# An antibody Fv against a cyanobacterial DUF2288 protein

The target is a DUF2288 domain-containing protein from an unclassified Cyanobacterium, possibly one domain of a longer chain. Its site combines a strand, the helical segments on either side, and a stretch nearer the C-terminus. All structures and effects of swaps here are inferred from computer models, and none is measured.

Target: MSDLKTQLQEQIAEIDWKDLIPHAQRDVIIVVHDNLDLIEVANAIALNDTKTIENLISEQLIQKPNTEQLSQWNSQPTTQFQTVIVQPFVLIKNCQ

Starting Fv: VH: QVQLVQSGAEVKKPGSSVKVSCKASGGAFTRATFSWVRQAPGQGLEWMGGILPFSGTINYAQKFQGRVTITADESTSTAYMELSSLRSEDTAVYYCARTNIRHSRNRFLAIWGQGTMVTVSS VL: DIQMTQSPSTLSASVGDRVTITCRASQSISYYLAWYQQKPGKAPKLLIYKASNLQSGVPSRFSGSGSGTEFTLTISSLQPDDFATYYCQQGYSYILTFGGGTKVEIK

Here is the predicted structure of the unmutated complex.
């Protein structure tokens, strides 16, 4: 079995906000809470695990960028994020 | 393993254009920045420009602005560099190079193609 | 563009010598500096990234240090395989620039 998590891990990249702006304009950015494992969230989305996704949304552990975040990141476009793609979404998590 | 394989050597006349290809195998093509670096005989390394296919962002060194065009084709995992209005001073080896996708945002060229010799002579 | 000044342009050394090459940036580039090794007829090879991190497969006799505007590459005990040209490169800007190179020659 090709391990989906292994495939997702192979595409993790550190990307500047500047290069995420086109995807934010298409409303496909999902912000993942710092306490969560980016690959576990991406795997749940890729497998359409709706129960897990609904719980994460209800607990605000995944969400669209809010106005304050967008304003802050647009003012500092070199801010970096860990990213993974689950078409059509781009999941982002703060780099520390 | 990620590898970059470039198109073969070219002999060009002054005033013409050259387009060099750089085929990437392995890895996530759209996630890395692809740079073009040239080296004239006996000279140092000169960065020409680069592209991040993920965003479509392209940056050119000021010296080459207006003469160089860098593109990427995601369907073939191939980056291209085209240099127009060739002069004898453009005789050089042209390298493509890319970043590791797990490094920080700053542009360290971890993987290099074999180089393409472009000779400009009448 | 950020200018990178590398010195010396050429140095002669013997096997076993400690070799130090310096690189100065025209403005602060924090830690965003790489070192490359190039042998005649070959593509450059990344040695050091982010000023001091050794790239996988690079011998431990290579080390890098510095931040801001001043950086050094050190080879603790020069080996025959180390006679080559070395380049620094800043990655702070989206517009990358290389130093002029340092050719390390056998004495």
């Amino acid at each position: 079995m090709s391990d989906l998590k292994t495939q997702l891990q192979e595409q993790i990249a550190e990307i500047d906000w500047k290069d995420l702006i086109p995807h934010a304009q298409r409303d496909v950015i999902i912000v993942v809470h710092d306490n969560l494992d980016l690959i576990e969230v991406a795997n749940a989305i890729a497998l359409n695990d709706t129960k897990t996704i609904e719980n994460l949304i209800s607990e605000q552990l995944i969400q669209k960028p809010n106005t304050e975040q967008l304003s802050q990141w647009n003012s500092q476009p070199t801010t970096q994020f860990q990213t993974v793609i689950v078409q059509p979404f781009v999941l982002i998590k703060n780099c520390q | 393993q990620v590898q970059l394989v470039q198109s073969g050597a070219e002999v060009k006349k002054p005033g013409s254009s050259v387009k060099v290809s750089c085929k990437a195998s392995g890895g996530a093509f759209t996630r890395a920045t692809f740079s073009w670096v040239r080296q004239a005989p006996g000279q140092g390394l000169e960065w020409m420009g680069g592209i991040l296919p993920f965003s479509g962002t392209i940056n050119y060194a000021q010296k080459f602005q207006g003469r160089v065009t860098i593109t990427a084709d995601e369907s073939t995992s191939t980056a291209y560099m085209e240099l127009s209005s060739l002069r004898s001073e453009d005789t050089a080896v042209y390298y493509c190079a890319r970043t590791n996708i797990r490094h920080s945002r700053n542009r360290f060229l971890a993987i290099w193609g074999q180089g393409t010799m472009v000779t400009v002579s009448s | 563009d950020i200018q990178m000044t590398q010195s010396p342009s050429t140095l002669s050394a013997s096997v076993g010598d400690r070799v130090t090459i310096t690189c100065r940036a025209s403005q602060s580039i924090s830690y965003y500096l790489a070192w490359y090794q190039q042998k005649p007829g070959k593509a450059p090879k990344l040695l050091i990234y982010k000023a001091s991190n050794l790239q996988s497969g690079v011998p431990s006799r290579f080390s890098g240090s510095g931040s801001g505007t001043e950086f050094t590459l050190t080879i603790s005990s020069l080996q025959p395989d180390d006679f080559a040209t070395y380049y620094c490169q800043q990655g702070y800007s989206y517009i990358l620039t290389f130093g002029g190179g340092t050719k390390v020659e056998i004495k």

HC and LC mark the binder's heavy and light chains, each numbered sequentially. Every mutant is made from, and compared with, the parent sequence, meaning the best design so far.

## HC R31→P + S104→D + R105→K + R107→T

In CDR-H1, HC R31 hydrogen-bonds to target Q11 and T83 and rests on A13 and I85. In CDR-H3, HC S104 grazes target E14 and Q80, HC R105 engages target T78 and Q80, and HC R107 forms a salt bridge with target D16.

Swapping in all four is predicted to leave a far weaker binder, and the parent sequence stays. The model cannot place this mutant reliably. Lost hydrogen bonds and lost positive charge may contribute, but no single swap can be blamed.

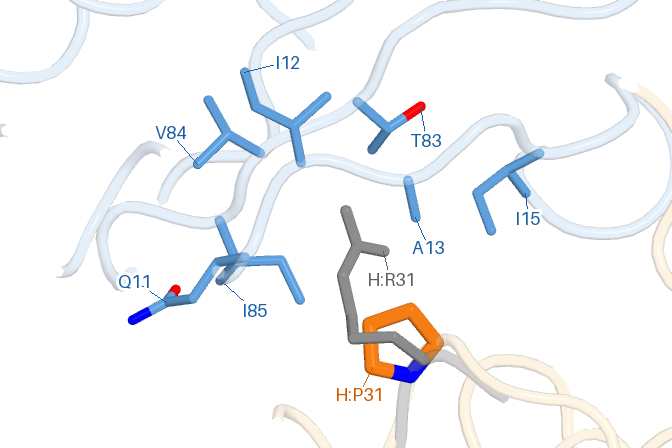
HC R31→P near target Q11, A13, T83 and I85, with the old side chain gray, the new one orange and target residues blue. Only one of the repeated predictions is pictured each time, with dashes for its possible hydrogen bonds; a bond that most other predictions lack is treated as absent in the text.

## HC R31→M

HC R31 lies across target A13 and I85, hydrogen-bonding to the Q11 and T83 backbones and the T83 side chain. Methionine here helps predicted binding, and this mutant becomes the parent sequence.

HC M31 gives up those bonds and packs against target A13, I15, T83 and I85. This largely nonpolar patch probably suits a flexible hydrophobic side chain better than a charged one.

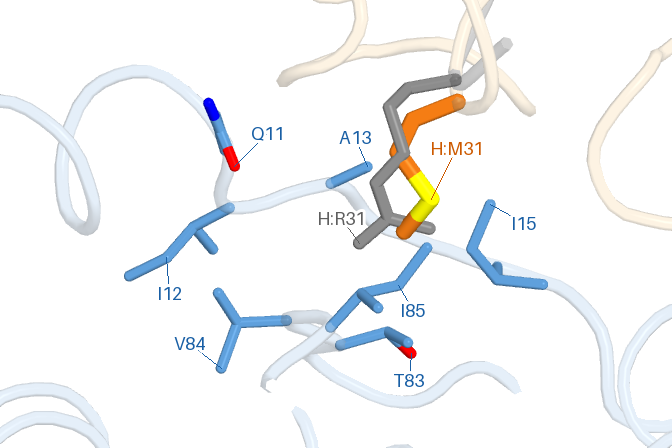
HC R31→M beside target A13, I15, T83 and I85.

## HC F54→L

HC F54, in CDR-H2, sits among target I15, D19, L20, H23, I85 and V90, with its backbone hydrogen-bonded to H23. The predicted call for leucine is reduced binding, so phenylalanine stays.

HC L54 keeps the backbone bond but packs only against target I15 and H23. It seems too small to fill the pocket.

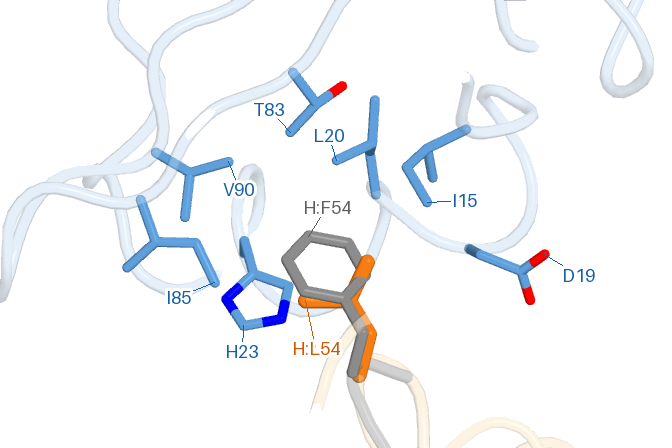
HC F54→L among target I15, L20, H23, I85 and V90.

## HC R102→K

In the parent sequence, HC R102 of CDR-H3 only brushes target Q9, I12 and E14. With lysine adopted, the target is expected to be held more tightly, and the swap carries forward.

HC K102 hydrogen-bonds to the backbone of target Q9 and I12. The charge is unchanged, so the compact amine may simply fit these carbonyls better than arginine's broad tip.

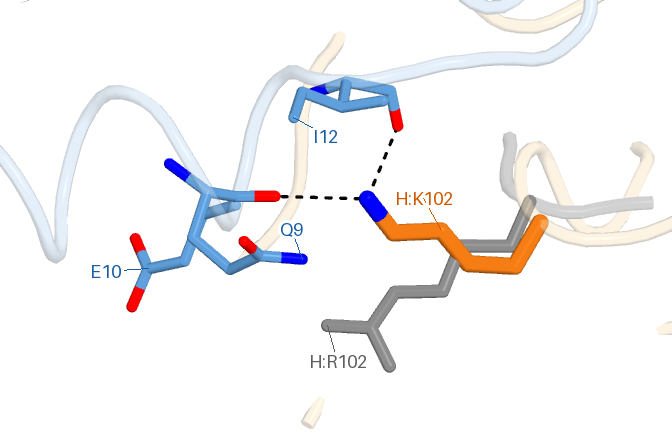
HC R102→K next to target Q9, E10 and I12.

## HC H103→S

HC H103 makes only glancing contact with target E14. Compared with the parent sequence, serine produces looser predicted binding and is set aside.

HC S103 hydrogen-bonds to the target E14 backbone, and its neighbors rearrange. HC K102 trades target Q9 for E10 and takes over the backbone pairing with E14 from HC I101, which also leaves target A13. The loop appears to shift, though the contacts do not clearly explain the loss.

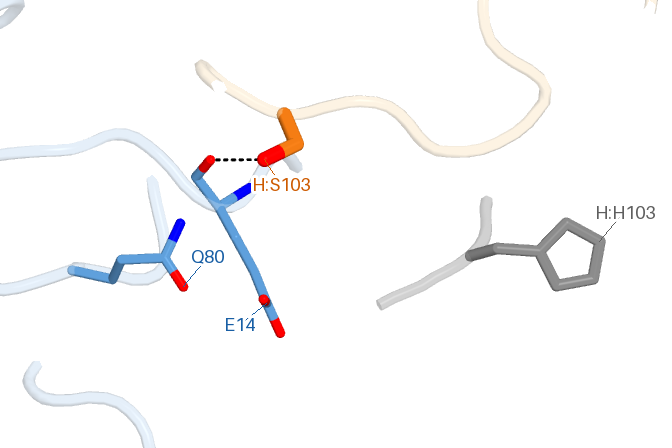
HC H103→S near target E14 and Q80, with the old binder laid onto the new pose.

## HC L52→F + T57→S + I101→G + H103→S

In CDR-H2, HC L52 packs on target D19 and HC T57 hydrogen-bonds to it. HC I101 rests on target A13 and pairs with the E14 backbone, while HC H103 grazes E14. Swapping in this set gives a far stronger predicted binder, which becomes the parent sequence.

HC F52 still packs on target D19, while HC S57, G101 and S103 touch the target only lightly. HC K102 leaves target Q9 and I12 to bond with the E10 and E14 backbones. HC T30 reaches target I85, and HC M31 loses target I15.

Glycine may let the loop settle into the shifted arrangement seen with HC H103→S alone, but no swap can be credited individually. A swap that hurts by itself can still belong to a favorable combination.

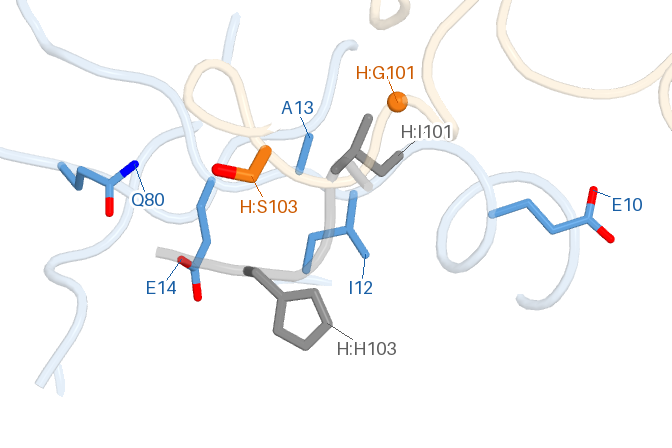
HC I101→G + H103→S along target E10, I12, A13, E14 and Q80.

## HC T33→I + LC Y94→D

HC T33, in CDR-H1, has no consistent target contact, and LC Y94, in CDR-L3, now just skims target K18. Together the swaps help predicted binding, and both enter the parent sequence.

HC I33 stays off the target, LC D94 only skims target K18, and HC R107 moves close to that same lysine. Aspartate might offset the neighboring positive charges, but the contacts leave the gain unexplained.

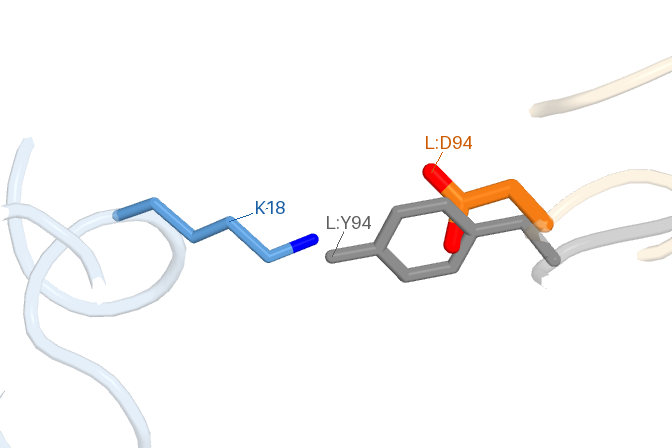
LC Y94→D beside target K18.

## HC S104→L

HC S104 now pairs backbone to backbone with target E14, packs on I15 and hydrogen-bonds to the D16 backbone. For leucine, the prediction is sharply reduced binding, so serine remains.

HC L104 loses those bonds and barely reaches target E14 and I15. A new salt bridge from LC D94 to target K18 does not compensate. The bulky side chain likely pushes the loop off the strand.

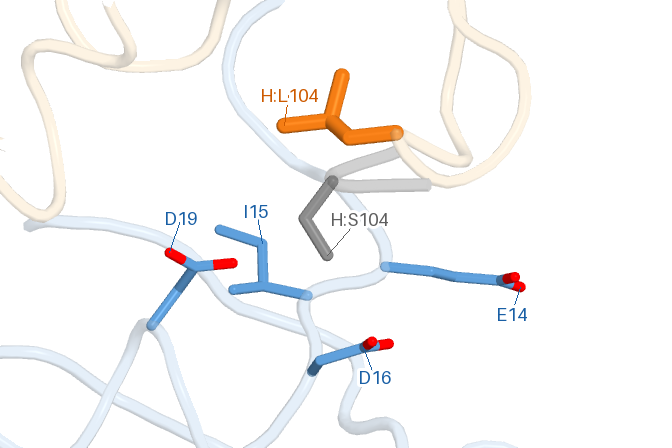
HC S104→L against target E14, I15 and D16.

## HC M31→V + F54→S + R105→Y + R107→W

HC M31 covers target A13, T83 and I85, and HC F54 fills the adjoining pocket. HC R105 forms a salt bridge with target D16, and HC R107 lies near target K18. With these swaps, the target is expected to be held far more weakly, and none is kept.

No trustworthy pose emerges. Shrinking the hydrophobic anchors while removing the salt bridge plausibly explains this, though the effects cannot be separated.

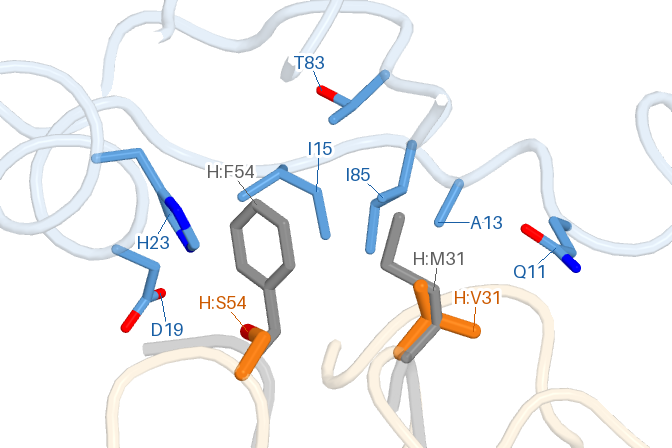
HC F54→S + M31→V near target A13, I15, H23, T83 and I85, with the mutant laid onto the earlier design's pose.

## HC S104→K

HC S104 lies snugly along target E14, I15 and D16. Lysine produces looser modelled binding than the parent sequence and is dropped.

HC K104 retains the target E14 pairing and I15 packing but loses the bond to the D16 backbone. As with leucine, the missing hydroxyl and added size are likely causes.

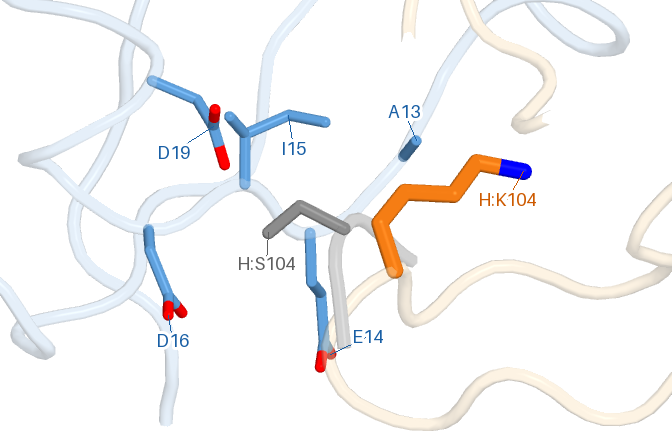
HC S104→K along target E14, I15 and D16.

## HC R105→K

HC R105 packs on target D16 and Q80, forms a salt bridge with D16 and hydrogen-bonds to the T78 backbone. Swapping in lysine leaves an about equally good predicted binder, and the parent sequence keeps arginine.

HC K105 reproduces all these contacts, suggesting that either long, positive side chain serves.

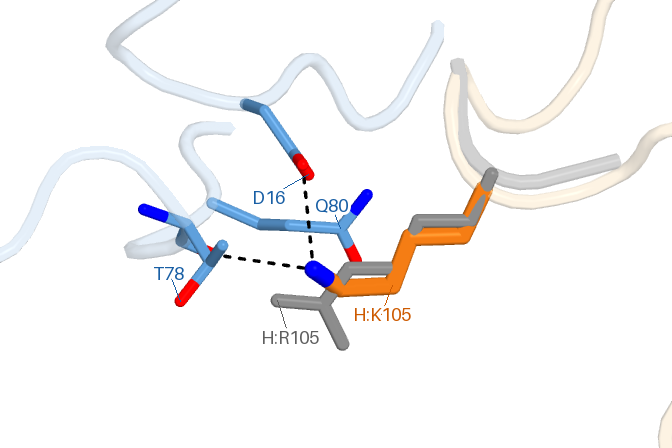
HC R105→K among target D16, T78 and Q80.

## HC S104→T

HC S104 bonds to the backbone of target E14 and D16, with I15 alongside. Threonine makes little difference to predicted binding, so the parent sequence is unchanged.

HC T104 preserves these contacts and adds hydrogen bonds, including to the target D16 and Q80 side chains. A small hydroxyl-bearing residue appears sufficient, and the extra bonds bring no evident gain.

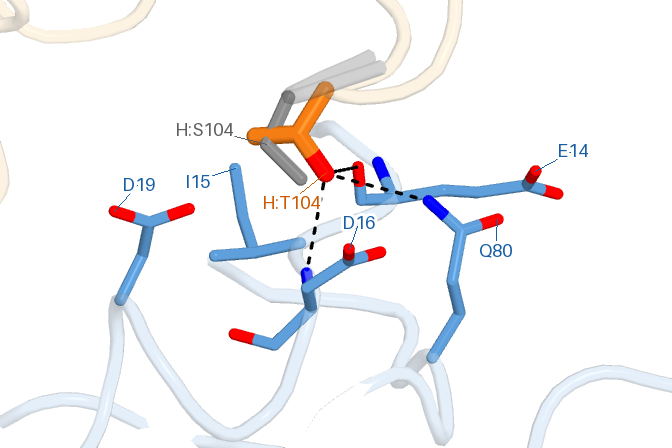
HC S104→T near target E14, I15, D16 and Q80.

## HC M31→R + I33→T + F52→L + K102→R

These swaps restore starting residues. HC M31 packs on target A13, T83 and I85, HC I33 has no steady contact, HC F52 covers target I15 and D19, and HC K102 bonds to the target E10 and E14 backbones. The predicted call is reduced binding, and the parent sequence stands.

HC R31 regains its hydrogen bonds and HC R102 keeps lysine's. However, HC L52 loses target I15, HC T30 loses target I85, and HC F54 loses target D19 and T83. Poorer packing may outweigh the recovered bonds, with no one swap isolated as the cause.

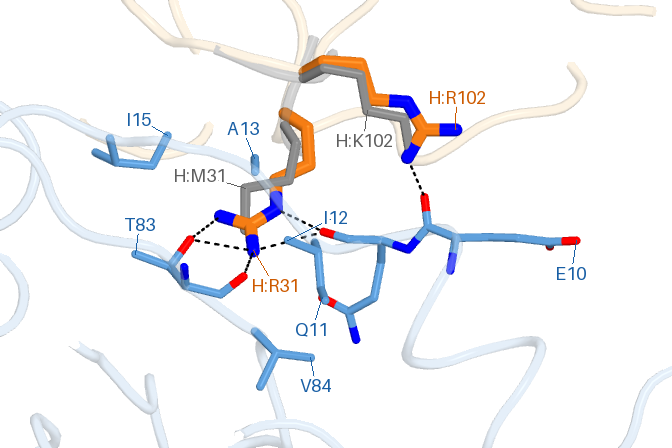
HC M31→R + K102→R near target E10, Q11, A13 and T83.

## HC R105→F

HC R105 links target D16, T78 and Q80. Should phenylalanine replace it, the target is predicted to be held far more weakly, so arginine is retained.

HC F105 packs only on target Q80. Its ring can supply neither the salt bridge nor the hydrogen bond. Since lysine is tolerated, a positive hydrogen-bond donor is probably what matters.

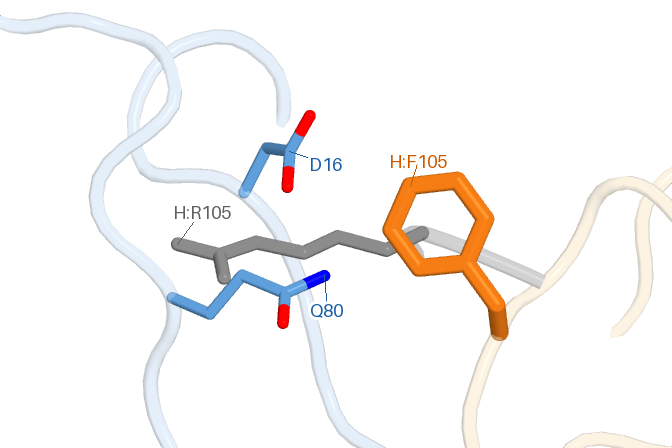
HC R105→F near target D16 and Q80, with the old binder laid onto the new pose.

## HC F54→W

HC F54 contacts target I15, D19, L20, H23, T83, I85 and V90. Tryptophan produces far looser computed binding than the parent sequence and is not adopted.

HC W54 stays in the pocket but loses target D19 and T83, while HC T30 comes off target I85. The larger ring may disturb the surrounding fit. With leucine also disfavored, the pocket seems sized for phenylalanine.

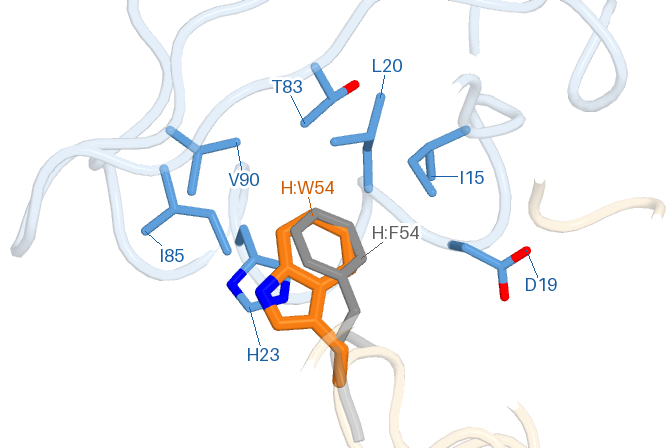
HC F54→W among target I15, L20, H23, I85 and V90.

## The resulting design

The best design carries HC R31→M + T33→I + L52→F + T57→S + I101→G + R102→K + H103→S + LC Y94→D. It is predicted to bind far better than the starting Fv, with a confidently modelled interface.

Final Fv: VH: QVQLVQSGAEVKKPGSSVKVSCKASGGAFTMAIFSWVRQAPGQGLEWMGGIFPFSGSINYAQKFQGRVTITADESTSTAYMELSSLRSEDTAVYYCARTNGKSSRNRFLAIWGQGTMVTVSS VL: DIQMTQSPSTLSASVGDRVTITCRASQSISYYLAWYQQKPGKAPKLLIYKASNLQSGVPSRFSGSGSGTEFTLTISSLQPDDFATYYCQQGYSDILTFGGGTKVEIK

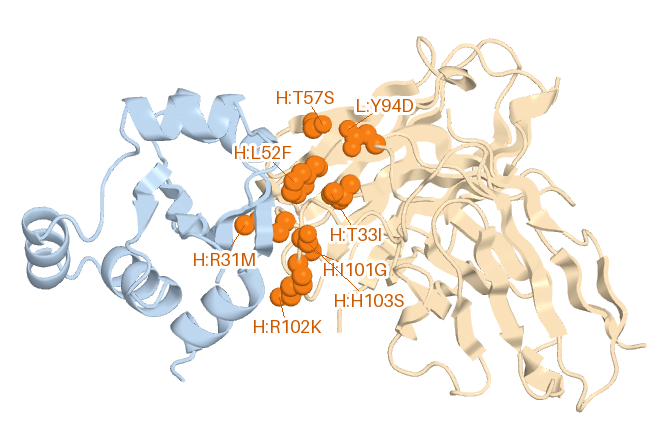
The whole final complex, with the target pale blue, the binder pale orange and side chains that differ from the start as orange spheres.

## What this target wants

The predictions favor a heavy-chain interface built on hydrophobic packing. They prefer phenylalanine at HC 54, in the pocket around target I15, L20, H23, I85 and V90, and methionine over arginine at HC 31, across target A13, T83 and I85. HC F52 and S55 flank target D19.

Along the target's E14 strand, they favor lysine at HC 102 for backbone bonding, serine or threonine at HC 104, and arginine or lysine at HC 105 to meet target D16. HC G101, S103 and I33 and LC D94 are favored only as parts of combinations.

The changes to avoid, by these predictions, are resizing HC F54, putting a large side chain at HC 104, and replacing the positive charge at HC 105 with an aromatic ring.